Biochemist: The target is a DUF4890 domain-containing protein from Chitinophagaceae, with this sequence: MFLFLSISVNAQNTMQSPTYRATKLTEWMKKDLQLTDGQASKIQDINLKYANKTEEVKNSTVGKRQKIQTLKNNERAKDAELKQVLNETQYKTYVNKKNELKEKVKEEERVRKEGY

The starting design is a 66-residue minibinder: SIKEELEEIERQLESAKGQGSYYFDPYFEIGVKLLELIRKAKDPELKKKAKKLFKIVLRKFKPWFN

Where do they meet?

Structural biologist: On a mostly helical face of the target, where Trp28, Tyr94, Leu101 and Val105 lie among many lysines and glutamates. The binder approaches mainly with its second and third helices. All structures and outcomes here are computed, with each effect judged by comparing predicted interfaces, and nothing is measured.

Biochemist: What happens with Phe24 to Ile, Phe28 to Tyr and Phe61 to Lys in the binder?

Structural biologist: The calculation strongly disfavors that variant. In the parent sequence, our best design at any point, Phe24 meets target Lys98, Phe61 meets target Val105, and Phe28 nestles among target Trp28, Tyr94, Lys98 and Leu101. The variant cannot be placed reliably, and no single mutation can be blamed.

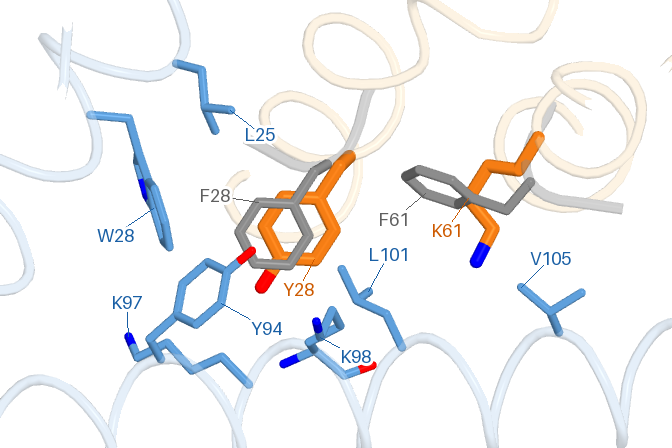
Phe28 to Tyr and Phe61 to Lys, overlaid on the parent pose near target Trp28, Leu101 and Val105, with old side chains gray, new ones orange and target residues blue. Each close-up shows one of several predicted models, with close polar atoms joined by dashes; the description keeps to bonds found in a majority of the models.

Biochemist: And Gly31 to Tyr?

Structural biologist: The calculation is indifferent. Gly31, in the second helix, only grazes target Leu101, whereas tyrosine lies against target Leu101 and Lys104. Binder Phe28 and Val32 lose contact with target Lys98 and Lys97, respectively, which may offset the added surface.

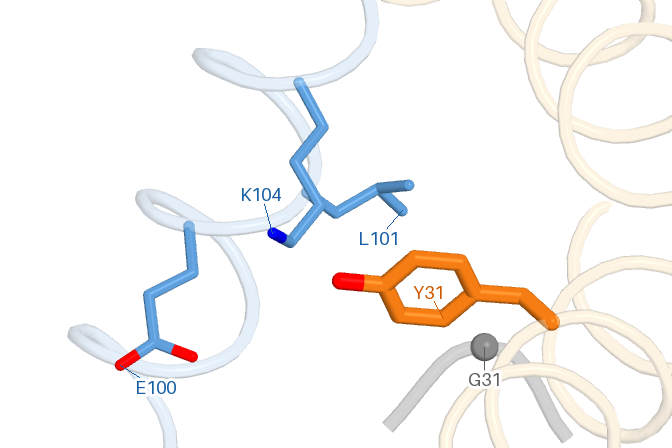
Gly31 to Tyr beside target Glu100, Leu101 and Lys104.

Biochemist: What about Tyr23 to Pro, Phe28 to Asn and Arg59 to Asp?

Structural biologist: These are heavily disfavored, and no dependable pose emerges. The mutations remove a loop ring resting on target Thr54 and Lys58, make position 28 small and polar, and reverse the charge that paired with target Glu108. Any of those could hurt.

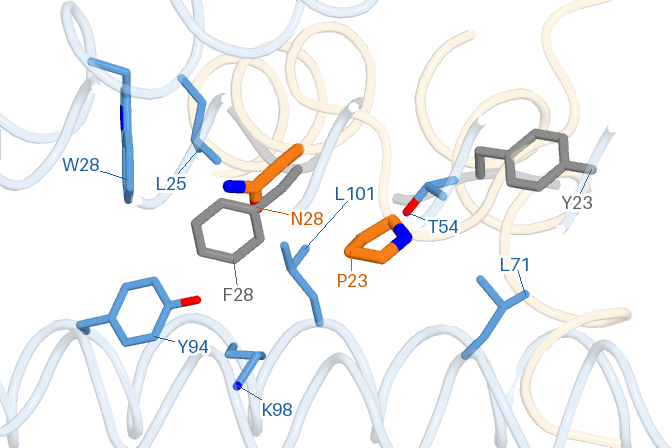
Phe28 to Asn and Tyr23 to Pro, overlaid on the parent pose near target Trp28, Thr54 and Leu101.

Biochemist: Phe28 to Lys, on its own?

Structural biologist: It is strongly disfavored by the calculation, which no longer settles on a complex. Here the effect belongs to position 28. Presumably a positive charge fits poorly in a hydrophobic pocket bordered by target Lys97 and Lys98.

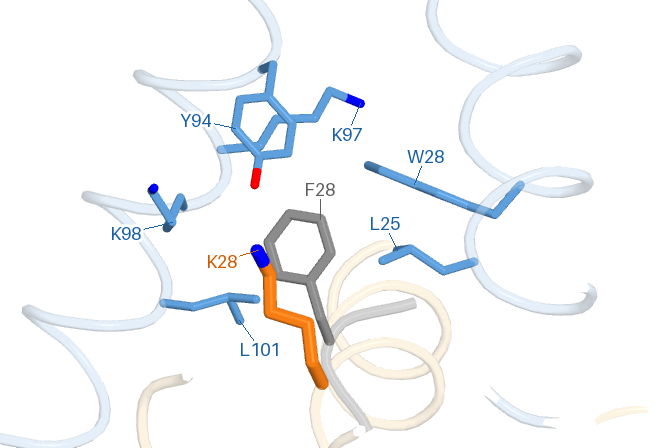
Phe28 to Lys, overlaid on the parent pose among target Trp28, Tyr94, Lys97, Lys98 and Leu101.

Biochemist: How does Leu35 to Glu fare?

Structural biologist: It is neither favored nor disfavored. Leu35 leans on target Glu100, while the glutamate forms salt bridges with target Lys97 and Lys104. But binder Glu36 and Arg39 give up their bridges to target Lys97 and Glu100, so this looks like an exchange of charge partners.

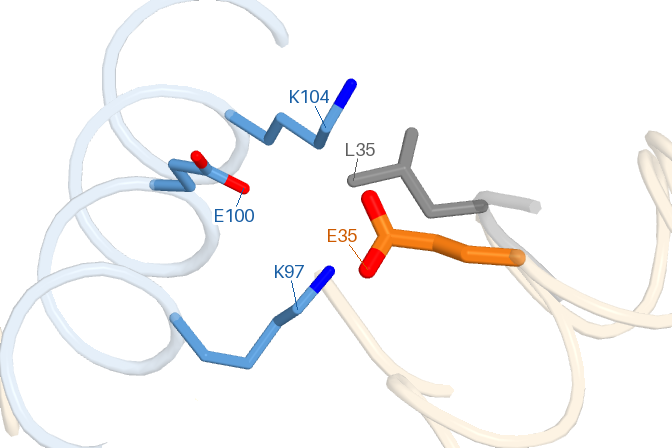
Leu35 to Glu with target Lys97, Glu100 and Lys104.

Biochemist: Take Asp25 to Glu, Phe28 to Ala and Phe65 to Arg.

Structural biologist: The calculation rates that about level with the parent sequence. Ala28 keeps only a faint touch on target Leu101. Glu25 bridges to target Lys78, and Arg65 trades contact with target Lys102 for a bridge to Glu109. The binder also shifts, bringing its Ile9 onto target Trp28, which may compensate for the missing ring. We still keep the starting design.

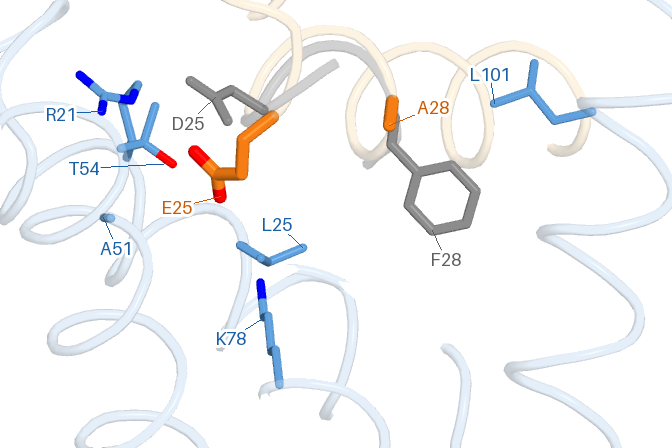
Asp25 to Glu and Phe28 to Ala, with the old binder overlaid on the new pose, near target Thr54, Lys78 and Leu101.

Biochemist: What does Phe24 to Met do?

Structural biologist: It is disfavored, and the pose becomes uncertain. Phe24, at the start of the second helix, rests against target Lys98. A flat ring may support that lysine's hydrocarbon stem better than flexible methionine can.

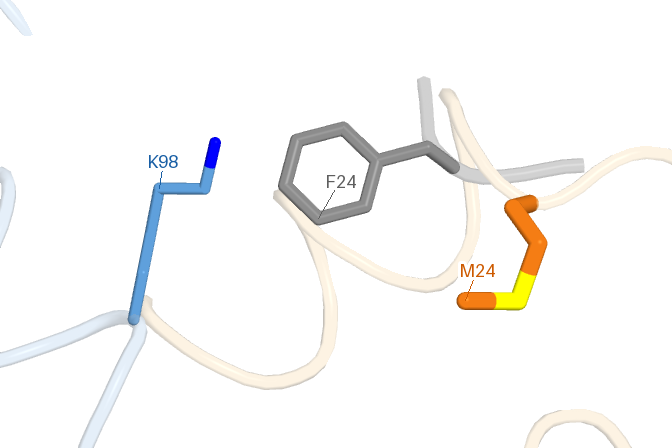
Phe24 to Met next to target Lys98.

Biochemist: And Tyr22 to Val, Phe54 to Gly and Lys55 to Asn?

Structural biologist: The calculation disfavors them by a wide margin and finds no trustworthy arrangement. Tyr22 and Lys55 only brush the target, but Phe54 covers target Leu101 and Lys104. Glycine removes that cover and tends to weaken helices, making it a plausible, though unproven, culprit.

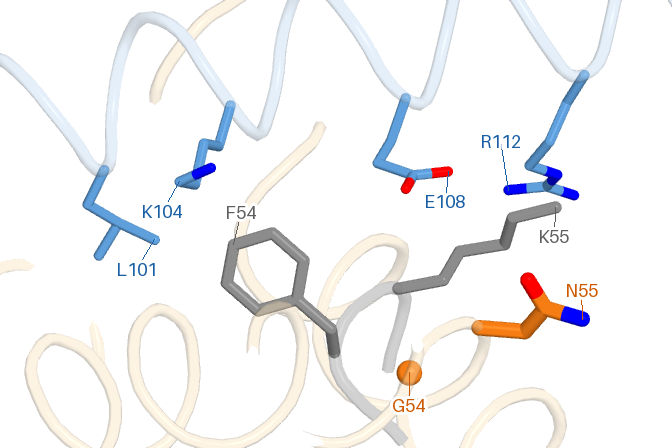
Phe54 to Gly and Lys55 to Asn near target Leu101, Lys104 and Glu108.

Biochemist: What about Glu29 to Pro?

Structural biologist: That is strongly favored by the calculation and becomes the parent sequence. Glu29 touches target Trp28, while proline fits against both Trp28 and Leu25. Binder Tyr22 also gains contact with target Lys58, and binder Tyr23 hydrogen-bonds to target Glu55. Proline often disrupts helices, but this early in the second helix its compact, nonpolar ring seems to suit the hydrophobic patch better than a carboxylate.

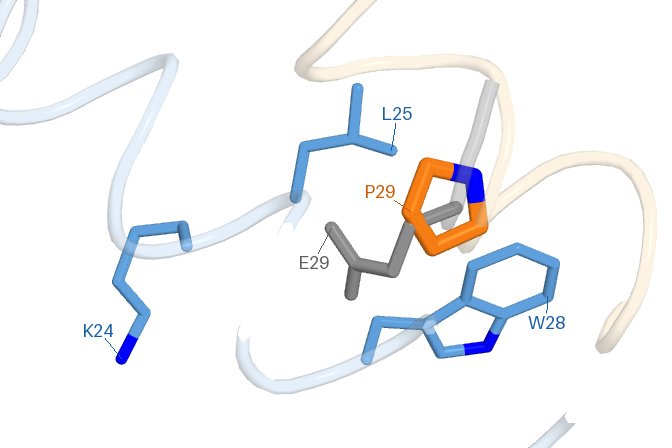
Glu29 to Pro beside target Lys24, Leu25 and Trp28.

Biochemist: On that background, Phe28 to Tyr alone?

Structural biologist: The calculation disfavors it. Tyrosine keeps most of the ring's neighbors and hydrogen-bonds to the backbone of target Tyr94, but loses target Lys97. The new bond may not repay the cost of burying a hydroxyl, consistent with this pocket disliking polar groups.

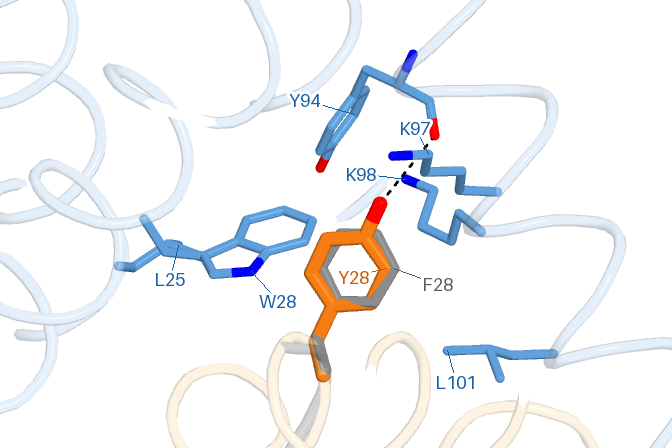
Phe28 to Tyr among target Trp28, Tyr94, Lys97, Lys98 and Leu101.

Biochemist: How about Pro26 to Phe?

Structural biologist: This one is favored, and we carry it forward. Pro26 contacts target Arg21, and the larger ring extends to target Tyr20 as well. The first helix engages too: binder Gln12 hydrogen-bonds to target Tyr20, while binder Ser15 and Ala16 meet target Met15 and Gln16. That wider footprint apparently outweighs lost salt bridges to target Lys78 and Glu108.

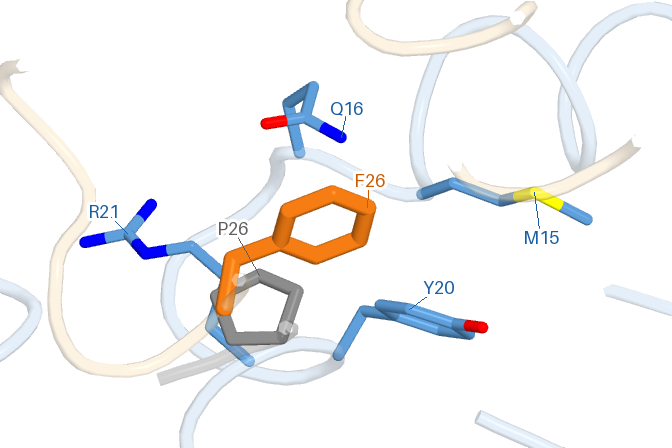
Pro26 to Phe near target Met15, Gln16, Tyr20 and Arg21.

Biochemist: Arg11 to Lys?

Structural biologist: The calculation shows no real preference. Arg11, in the first helix, skims target Met15, and lysine sits more fully against it. The charge is conserved, and the extra contact seems to count for little.

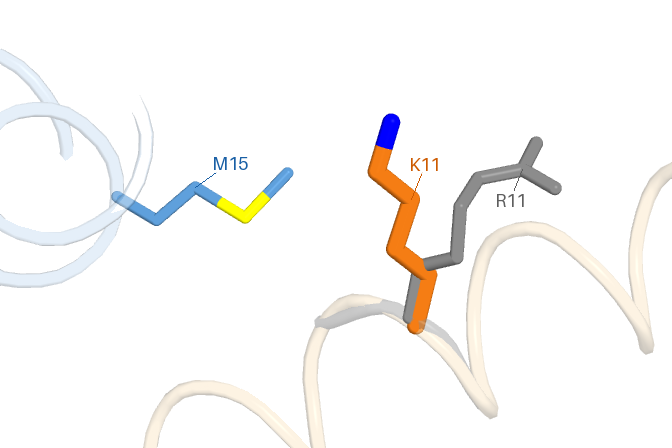
Arg11 to Lys beside target Met15.

Biochemist: And Ala16 to Ser?

Structural biologist: Again neither is favored. Serine loosens the contact alanine makes with target Gln16, while binder Gln19 gains a hydrogen bond to target Lys58. This edge appears to tolerate either small residue.

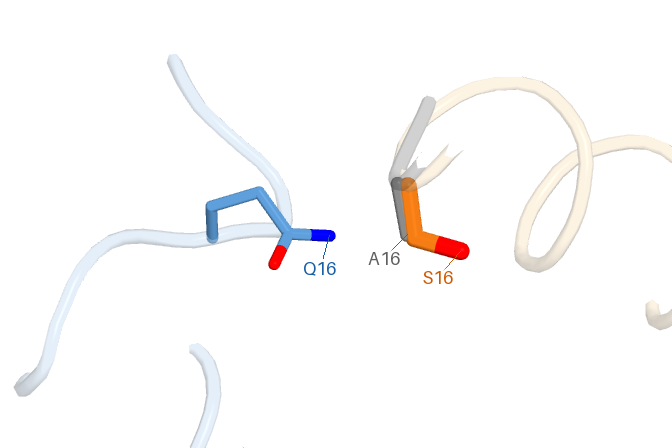
Ala16 to Ser beside target Gln16.

Biochemist: What comes of Ser15 to Ala, Glu36 to Leu and Pro63 to Ala?

Structural biologist: The variant is disfavored by the calculation. Position 15 still meets target Met15, position 36 has no consistent partner before or after, and position 63 retains target Ile68 and its backbone hydrogen bond to target Lys72. Binder Lys55 slips off target Glu108, but the contacts offer no clear explanation.

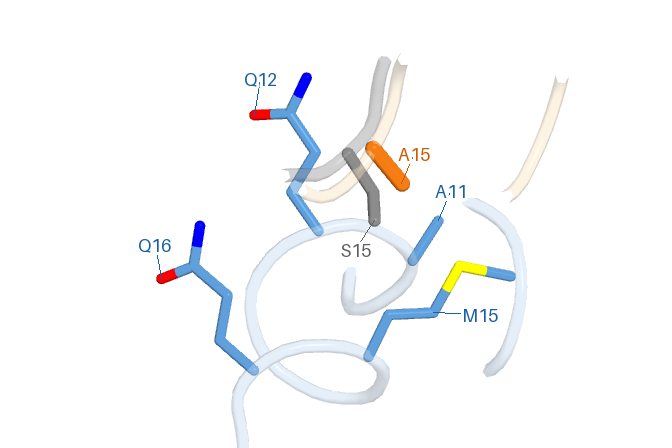
Ser15 to Ala near target Ala11, Gln12, Met15 and Gln16.

Biochemist: Consider Val32 to Gly, Leu35 to Ile and Leu58 to Ile.

Structural biologist: Together they leave the calculation essentially unmoved, so the parent sequence stands. Glycine gives up most of valine's contact with target Trp28 and Lys97. Ile35 keeps target Glu100 and swaps Lys104 for Leu101, while Ile58 preserves leucine's contacts with target Lys104, Val105 and Glu108.

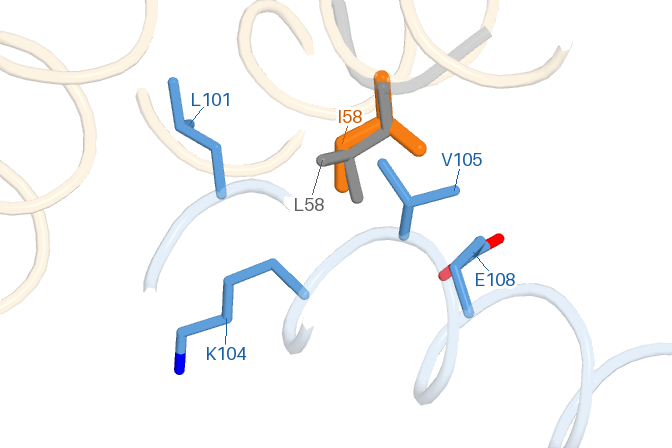
Leu58 to Ile with target Leu101, Lys104, Val105 and Glu108.

Biochemist: And Arg11 to Lys with Val32 to Ala and Phe61 to Leu?

Structural biologist: The calculation favors this combination, which becomes the parent sequence. Lys11 only skims target Met15, Ala32 retains target Trp28 and Lys97, and Leu61 touches target Leu101 and Val105 more lightly than phenylalanine did. Binder Glu36 gains a bridge to target Lys31. Since Arg11 to Lys alone changed little, the smaller side chains at 32 and 61 may let the helices settle better, but their contributions cannot be separated.

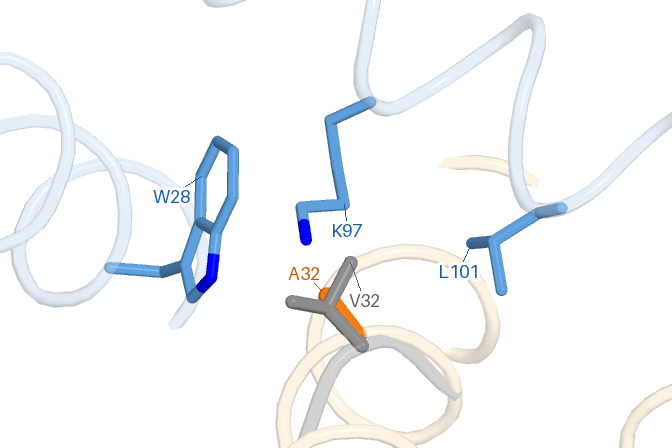
Val32 to Ala beside target Trp28, Lys97 and Leu101.

Biochemist: What does Tyr22 to Leu do?

Structural biologist: It is no more favored than the parent sequence, and no less. In the loop, leucine keeps target Lys58, Ile68 and Leu71 but lets go of Lys64 and Lys67. The shared hydrophobic contact may be what matters here.

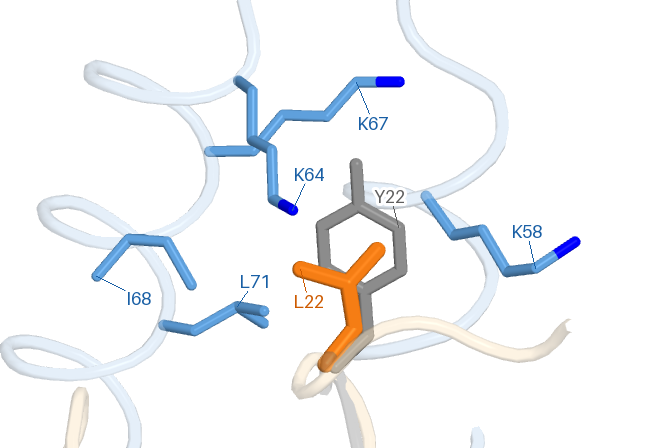
Tyr22 to Leu among target Lys58, Lys64, Lys67, Ile68 and Leu71.

Biochemist: And Lys33 to Ala?

Structural biologist: The calculation sees little difference. Alanine removes a positive charge near target Lys31 and finds no lasting partner. Any relief may be cancelled as binder Glu36 loses its bridge to that lysine and binder Phe26 leaves target Tyr20.

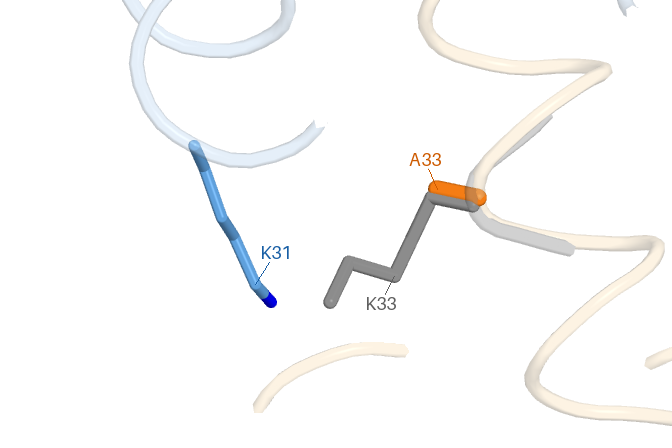
Lys33 to Ala near target Lys31.

Biochemist: Which design comes out best overall?

Structural biologist: The one carrying Arg11 to Lys, Pro26 to Phe, Glu29 to Pro, Val32 to Ala and Phe61 to Leu. It is strongly favored over the start, with a confidently predicted interface, though real binding is unknown. Its sequence is: SIKEELEEIEKQLESAKGQGSYYFDFYFPIGAKLLELIRKAKDPELKKKAKKLFKIVLRKLKPWFN

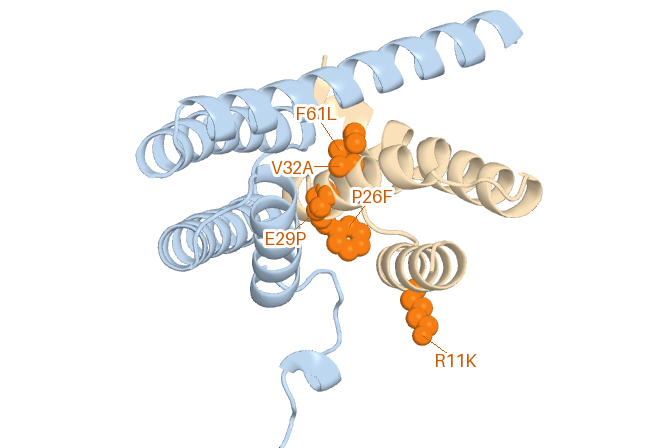
The final complex, with the target pale blue, the binder pale orange and side chains that differ from the start as orange spheres.

Biochemist: So what does this target want from a binder?

Structural biologist: The predictions favor a nonpolar center on the second helix: Phe28 in the pocket of target Trp28, Tyr94 and Leu101, Pro29 against target Leu25 and Trp28, and aromatic rings at 24 and 26, facing target Lys98 and Tyr20, respectively. Small residues at 32 are accommodated.

In the favored design, binder Phe54, Leu58 and Phe65 cover the target stretch from Leu101 to Val105, with leucine sufficient at 61. In the binder's loop, Tyr23 hydrogen-bonds to target Glu55, and position 22 accepts tyrosine or leucine.

The predictions argue against charged or polar groups at 28 and methionine at 24, and, less certainly, against stripping the side chain from 54. Adding a salt bridge or removing a like-charge pair at the rim brings no computed gain in these variants, so they favor getting the hydrophobic fit in place first.